The target was intraflagellar transport protein 22 homolog, from Aculeata.

Target sequence: MQALKLVVIGPLESGKTTVSNFLADASEIPYNYHPTYGVRILEAEAQGIIVNNKTISKDIEIWDCSGDYKFKTCWPAIRKDLHGVMLIYNAKKQNCLKEMQEFYDYFVTQTKLGPDMCVIFCYDPDRILSELPKSISSTFPKVSHVRCDIEESANKLQADFRLFLSSLMTKMQDYLDQEENTILTDNILFAK

Starting nanobody, numbered sequentially along the chain: QVQLQESGGGLVMTGGSLRLSCAVSGRTSSTYFMAWFRQAPGKEREFVSGMFLIDDTTYSADSVKDRFTISRDKTKNTVYLQMNSLKPEDTAVYYCAARSFAFVEQTSEPDYYDYWGQGTQVTVSS

Predicted structure:
């Protein structure tokens, strides 16, 4: 089975690199930086993924993508064959809704992914928010939206990530099972 | 599509017990989070208890966590809410709800749920 491709994207200075490093258990080097695309590709093995009551491990690729719009011409290559999207914003950043909507439209709406294959992380390491911004929650009501940080909630972030991966893997398995039953071979959930 | 139908509501005395059932039909998945909500007259729907079908992990609101237990029967596609030591303030319409994926912190917000049952009335008398 091919590694899971996860695209991490969001506004500049959202904390995506910090979160991506943590989830990939990357200290520094090695990672594959592609300056032409504005992306770092982090490879990891995720453990503790539950599919059909079985715990498995899965190779993953985290595509930590620049939020700088000068790399927008590279977005077609970045989204090719993606399986999931992590959309990250910083709790301190004002007025990020339009950027969030543009990223979501391109990487989710224009693909075969459903809203349940995208998660929104509010990176709030200083815990300045008493509640998640309603403007974001109301714009993305079917997308899971949660606060995260690395220092005081590291175990929670890992648990949320494993739950997201478990959901993605279960949906992939359900799709494959349906294809076997219907004897249809032209479309695979992950091909688009 | 998922369809949800609650049953088991009724009138019960303070201190009594009831078991609510939620029959689940249509396309199901182990990625769903199943929940019970309740709505008393003039109040908003509030989260009661829920479970992740991926691993059967359960969560309950503090007000009921020692008295109510959520469970399921995989073979019957049914989710249950066992309600013990009932109080008059538990009087409400109880709703079964489902959504495809949730983080733990989002399980209490009714706006995030895709599927809802019609509700079943529970009345606790003194």
């Amino acid at each position: 089975m091919q590694a899971l491709k996860l695209v991490v994207i969001g506004p500049l200075e959202s904390g995506k690199t910090t979160v991506s490093n943590f989830l990939a258990d990357a200290s520094e080097i090695p990672y594959n930086y592609h300056p032409t695309y504005g992306v770092r590709i982090l490879e990891a093995e995720a453990q503790g993924i539950i599919v059909n009551n079985k715990t498995i491990s899965k190779d993953i690729e985290i595509w930590d993508c620049s939020g700088d719009y000068k790399f927008k011409t590279c977005w077609p290559a970045i989204r090719k064959d993606l399986h999931g999207v992590m959309l990250i914003y910083n709790a301190k950043k004002q007025n990020c809704l339009k950027e969030m909507q543009e990223f979501y439209d391109y990487f989710v709406t224009q693909t075969k992914l459903g809203p349940d294959m995208c998660v929104i992380f509010c990176y709030d390491p200083d815990r300045i928010l008493s509640e998640l911004p309603k403007s974001i929650s109301s714009t993305f009501p079917k997308v899971s939206h949660v606060r995260c940080d690395i220092e005081e909630s590291a175990n929670k972030l890992q648990a949320d990530f494993r739950l997201f991966l478990s959901s993605l893997m279960t949906k992939m398995q359900d799709y494959l099972d349906q294809e076997e039953n219907t004897i249809l071979t032209d479309n695979i959930l992950f091909a688009k | 599509q998922v369809q949800l139908q609650e049953s088991g509501g009724g009138l019960v005395m303070t201190g009594g017990s009831l078991r609510l059932s939620c029959a689940v039909s249509g396309r199901t998945s182990s990625t769903y989070f199943m929940a019970w909500f309740r709505q008393a007259p003039g109040k908003e729907r509030e989260f009661v208890s829920g479970m992740f079908l991926i691993d059967d992990t359960t969560y309950s609101a503090d007000s009921v966590k020692d008295r109510f237990t959520i469970s399921r029967d995989k073979t019957k596609n049914t989710v249950y809410l066992q309600m013990n030591s009932l109080k008059p303030e538990d009087t409400a319409v109880y709703y079964c709800a489902a959504r495809s994926f949730a983080f733990v912190e989002q399980t209490s917000e009714p706006d995030y749920y895709d599927y809802w049952g019609q509700g079943t009335q529970v009345t606790v008398s003194s």

All structures here were computed, so every effect on binding is a prediction and not a measurement.

The variant S100->L + F103->L, with both substitutions in CDR3, was predicted to bind better than the starting nanobody. Leucine at 100 lay against target D116, as serine had. At 103, phenylalanine had contacted target V119, F121, S144, V146 and D160. Leucine gave up F121 but kept the others, reached L163 and made a backbone hydrogen bond to S144. Elsewhere, binder T31 met target K171, and binder R99 hydrogen-bonded to the backbone of target P141 and K142. A smaller, more flexible hydrophobic side chain may have let the loop settle against the target's strand, although the gain could not be assigned to either substitution alone. This variant became the incumbent.

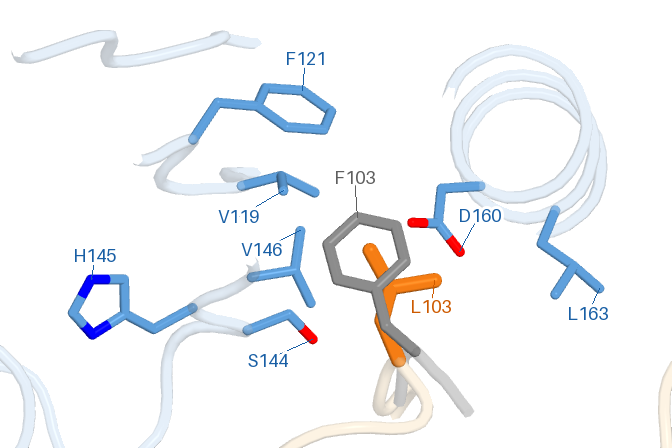
F103->L beside target V119, F121, S144, V146 and L163, with the old side chain in gray, the new one in orange and target residues in blue. Each close-up shows one of several predicted models, with close polar atoms joined by dashes; the discussion ignores those that don't recur across predictions.

Predicted affinity fell sharply with I54->N + L103->W. In the incumbent, I54 of CDR2 rested against target I50, S166 and S167, while L103 occupied the largely nonpolar patch around target V119, V146 and L163. The variant could not be placed reliably on the target, so its new contacts were unknown. Asparagine offered a polar amide where a hydrocarbon had met I50, and tryptophan may have been too bulky for the space at 103. Either could have caused the loss, and neither was kept.

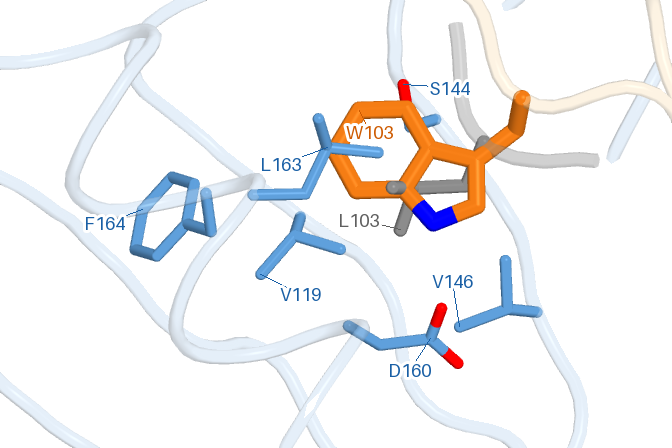
L103->W with target V119, S144, V146, D160, L163 and F164.

The CDR3 pair A102->L + L103->R scored far below the incumbent. Binder A102 had only grazed target S144, so little direct contact was at stake there. Arginine at 103, however, brought a charge to a position flanked by the target's valines and leucine. Burying a charge is costly, and nearby target D160 may not have offered enough compensation. With no dependable model of the complex, this remained an inference.

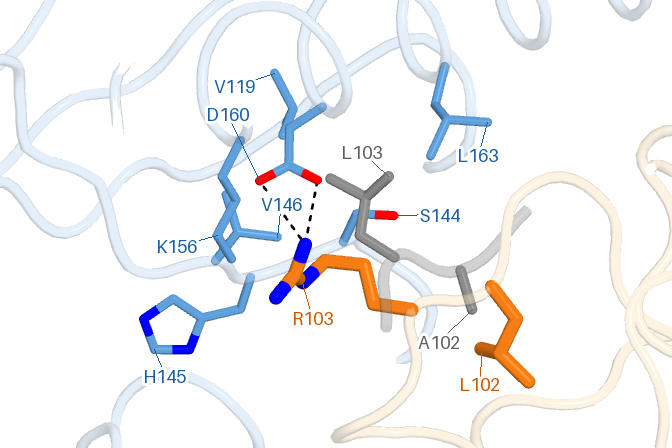
A102->L + L103->R near target V119, S144, V146, D160 and L163.

The calculation strongly disfavored S29->R + E105->P. In CDR1, S29 had made only marginal contact with target D174. In CDR3, E105 had done much more: it lay against target L132, V146 and R147, hydrogen-bonded to the backbone of R147, and formed salt bridges with R147 and K156. Proline could supply no such charge pairing and would also constrain the loop. The variant's binding mode was uncertain, but losing the glutamate seemed the likelier cause.

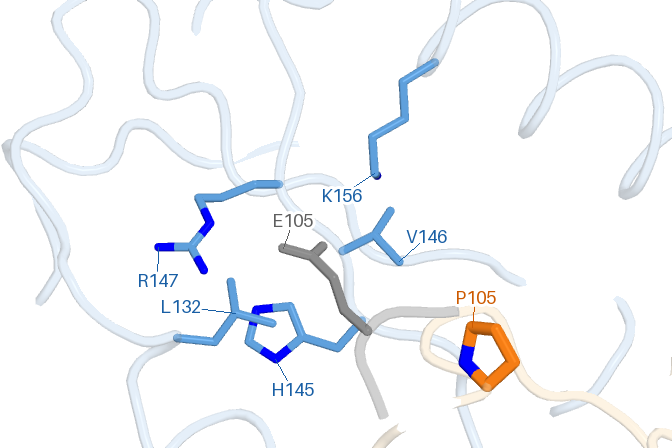
E105->P, laid onto the earlier design's pose, beside target L132, V146, R147 and K156.

R99->T + E105->Y was also predicted to bind far worse. These substitutions removed polar interactions from both sides of the CDR3 tip. Binder R99 had touched target K142 and hydrogen-bonded to the backbone of P141 and K142, which a short threonine would struggle to reach. Tyrosine at 105 could in principle cover target L132, but had no negative charge for target R147 and K156. No trustworthy arrangement emerged to show which loss mattered more.

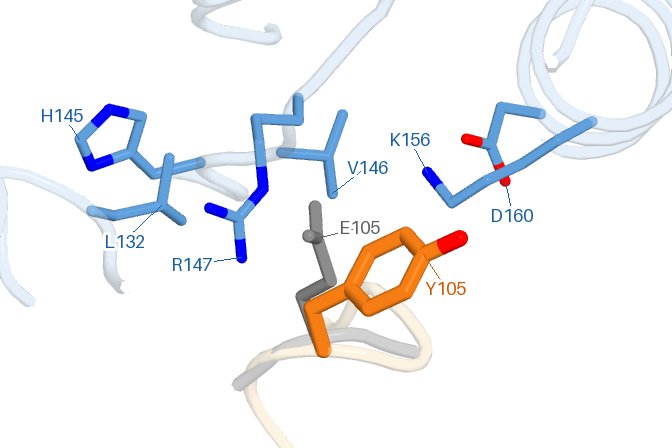
E105->Y, laid onto the earlier design's pose, with target L132, V146, R147, K156 and D160.

With F52->Y + I54->T, both in CDR2, predicted affinity fell. Binder F52 had leaned on target L163, and binder I54 on target I50, S166 and S167. Tyrosine added a hydroxyl to the ring, while threonine shortened the branched side chain and made it more polar. The position of the nanobody became uncertain. As with asparagine at 54, the result suggested that this part of the target preferred nonpolar partners, and the incumbent stayed unchanged.

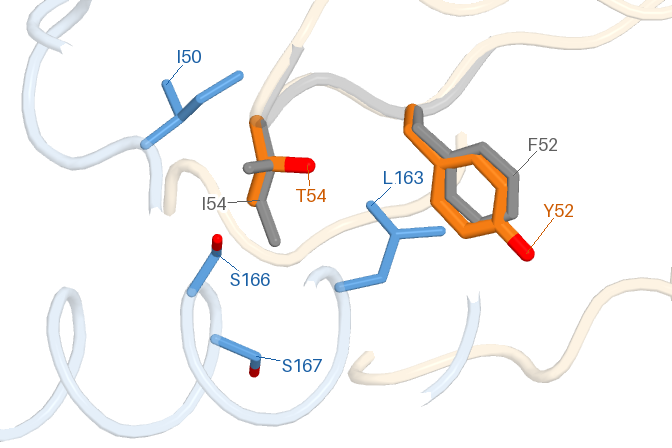
F52->Y + I54->T, laid onto the earlier design's pose, near target I50, L163, S166 and S167.

The variant E105->K + Y112->G scored well below the incumbent, a large loss. Lysine reversed the charge that had paired with target R147 and K156, presumably turning attraction into repulsion. Glycine removed the CDR3 ring that had rested on target S137 and P141. Both changes were plausible liabilities, and the modeled complex was too uncertain to distinguish them.

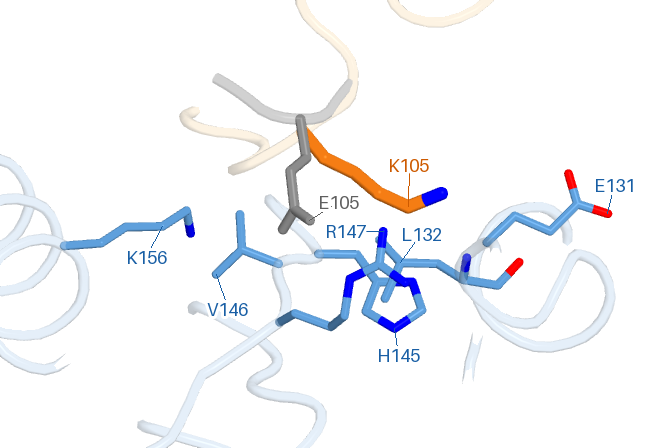
E105->K, laid onto the earlier design's pose, among target E131, L132, V146, R147 and K156.

A steep fall in predicted affinity followed F101->G + L103->F. In the incumbent, F101 of CDR3 had contacted target L163, F164 and S167 and made a backbone hydrogen bond to S144. Glycine removed the whole ring and would have loosened the backbone. The other substitution restored the starting residue at 103, displacing the leucine beside target V146 and L163. The variant had no reliable placement, but since the starting nanobody had accommodated F103, the missing ring at 101 probably contributed.

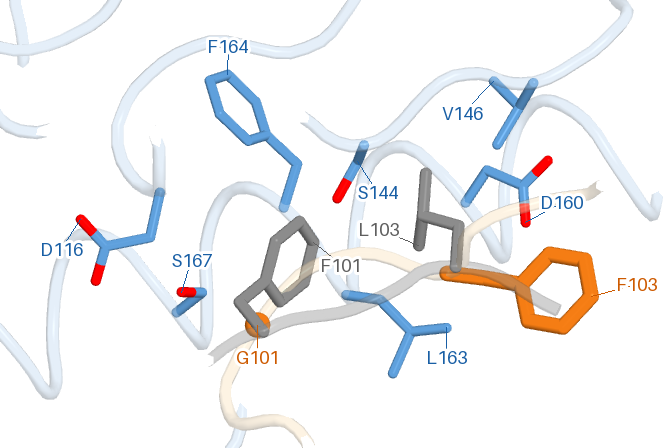
F101->G + L103->F with target D116, S144, V146, L163, F164 and S167.

A102->S + L103->G was heavily disfavored by the calculation. Serine was a small change at a binder position that only brushed target S144. Glycine, by contrast, stripped away the side chain that had covered target V119, V146 and L163. No convincing complex was obtained. Taken with the tryptophan and arginine variants, this suggested that position 103 needed a hydrophobic side chain of moderate size.

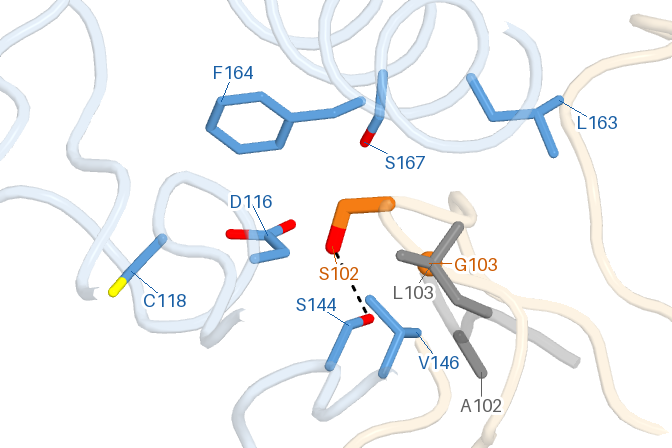
A102->S + L103->G near target S144, V146, L163, F164 and S167.

Predicted affinity rose with F52->I + A102->I. Isoleucine at 52 kept the CDR2 contact with target L163, showing that an aromatic ring was not required there. Isoleucine at 102 touched target S144 as lightly as alanine had, and binder L103 lost its contact with target V119. These contacts did not explain the gain. The branched side chains may have fitted better or steadied their loops, but that was conjecture. Both substitutions were carried forward in the new incumbent.

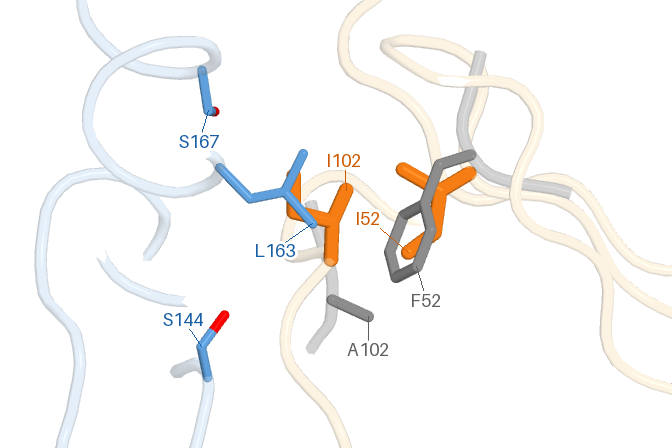
F52->I + A102->I beside target S144, L163 and S167.

The CDR2 variant I54->R + D55->L was predicted to bind much worse than this incumbent. Binder I54 had been nestled among target I50, L163, S166 and S167, whereas binder D55 had only skimmed I50 and L163. Arginine put a long, charged side chain into that partly hydrophobic site, and a neighboring leucine did not rescue the design. The new geometry could not be established. Every replacement tried at 54 had been more polar than isoleucine and had accompanied a loss, though always alongside another substitution.

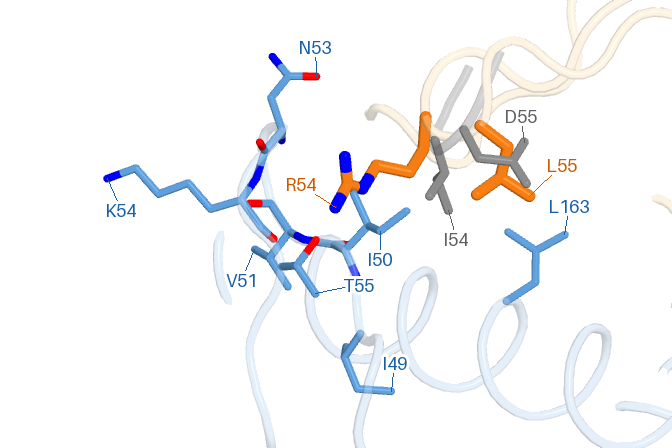
I54->R + D55->L, laid onto the earlier design's pose, near target I50, V51, N53 and L163.

D55->Y + L103->F scored far below the incumbent. Tyrosine at 55 found no lasting contact with the target. Phenylalanine at 103 touched a broad surface, comprising target V119, S144, V146, D160, L163 and F164, but lacked the backbone hydrogen bonds that L103 had made to S144 and H145. The nanobody also shifted. In CDR1, R27 traded a hydrogen bond to target Q178 for a salt bridge with D174, S29 lost its hydrogen bond to D174, S30 gained a backbone hydrogen bond to target N53, and T31 left target T170 and met I50. The larger ring may have held CDR3 away from the strand, so that wider side-chain contact came at the cost of backbone pairing.

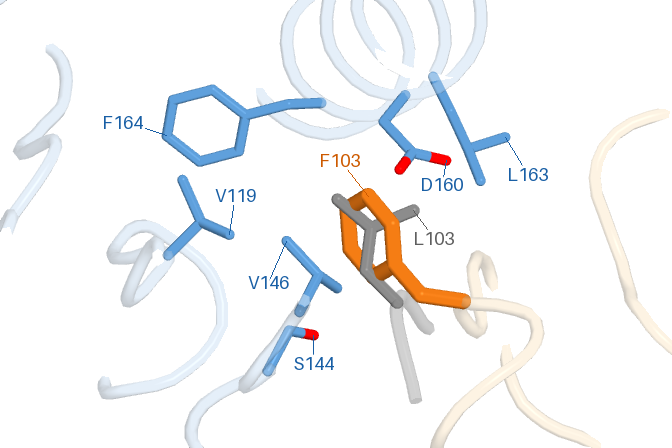
L103->F with target V119, S144, V146, D160, L163 and F164.

The calculation disfavored R27->E + E105->W. In CDR1, R27 had lain against target Q178 and hydrogen-bonded to it, whereas glutamate hardly reached it. At 105, tryptophan held no consistent target contact, forfeiting the glutamate's contacts with L132 and V146 as well as its hydrogen bond and salt bridge to R147. A large ring thus appeared to be no substitute for a carboxylate, in keeping with the earlier variants at 105.

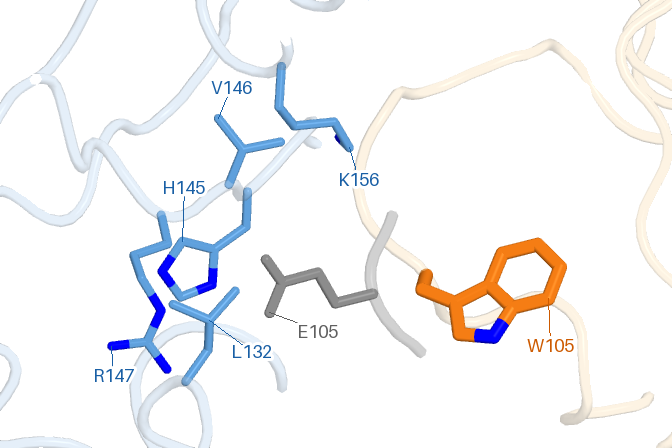
E105->W beside target L132, H145, V146, R147 and K156.

The CDR3 pair V104->T + T107->N scored above the incumbent. Threonine at 104, like the similarly shaped valine, only brushed target H145 and V146, and neither residue at 107 engaged the target steadily. The gains appeared elsewhere, as backbone hydrogen bonds from binder L100 to target K171 and from binder D111 to target K142. The substitutions may have acted indirectly through the shape of the loop, since their own contacts gave no explanation. Both were kept, and this variant became the incumbent.

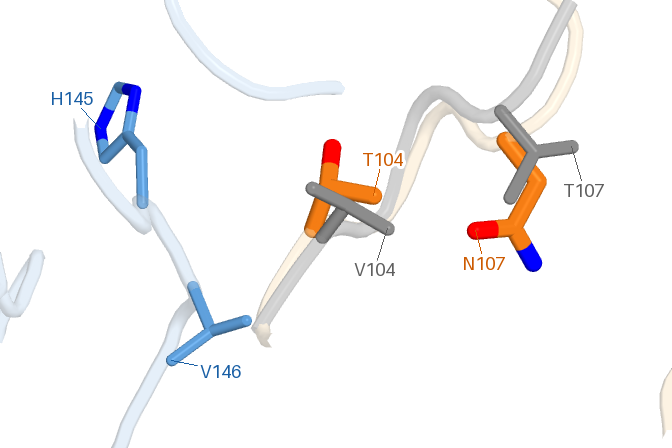
V104->T + T107->N near target H145 and V146.

Predicted affinity fell with F101->E + D111->N, both in CDR3. In the incumbent, F101 lay across target D116, K142, V143 and S144. Glutamate retained K142 and S144 but lost the others, perhaps because it was smaller and carried the same charge as D116. Asparagine at 111 made only slight contact with target K142 and lost the backbone hydrogen bond. Binder I102 gained contact with target L163, but binder L100 lost its bond to target K171, and binder L103 left target V146. Neither substitution was retained.

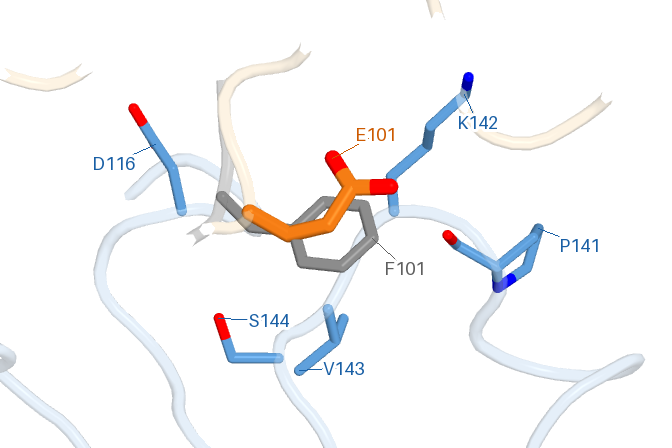
F101->E with target D116, P141, K142, V143 and S144.

The best design overall therefore carried F52->I + S100->L + A102->I + F103->L + V104->T + T107->N. It was predicted to bind far better than the starting nanobody, and its interface was modeled with confidence.

Final sequence: QVQLQESGGGLVMTGGSLRLSCAVSGRTSSTYFMAWFRQAPGKEREFVSGMILIDDTTYSADSVKDRFTISRDKTKNTVYLQMNSLKPEDTAVYYCAARLFILTEQNSEPDYYDYWGQGTQVTVSS

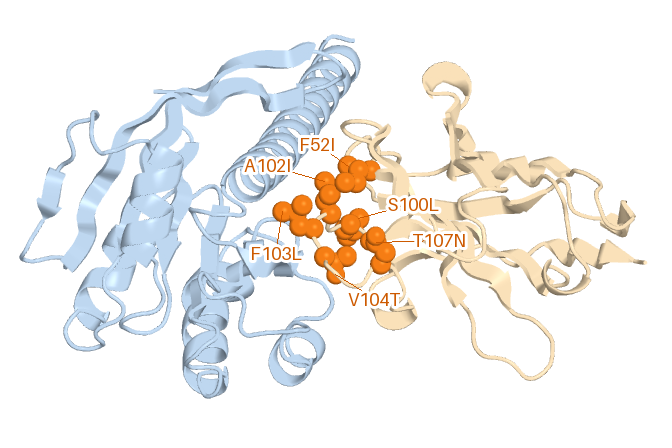
The whole final complex, with the target in pale blue, the binder in pale orange and side chains that differ from the start as orange spheres.

The predictions favored a binder whose CDR3 ran along the target strand from S144 to R147, with backbone hydrogen bonds from binder 102 and 103 to target S144 and from 103 to H145. Position 103 did best with leucine, a medium-sized hydrophobic side chain between target V146 and L163. Position 101 favored a phenylalanine ring, and position 105 a glutamate paired with target R147. In CDR2, isoleucines at 52 and 54 suited the surface around target L163 and I50. Around this core, binder T31 met the target helix at S167, T170 and K171, binder L100 touched target D116, binder Y112 covered target P141, and binder D111 and D114 engaged target K142.

Because substitutions always came in pairs, these preferences were inferred and never isolated. The calculations argued against aromatic, charged or absent side chains at 103, glycine or glutamate at 101, polar replacements at 54, and loss of the negative charge at 105. They favored keeping those anchors while making modest changes at lightly contacting neighbors such as 102 and 104.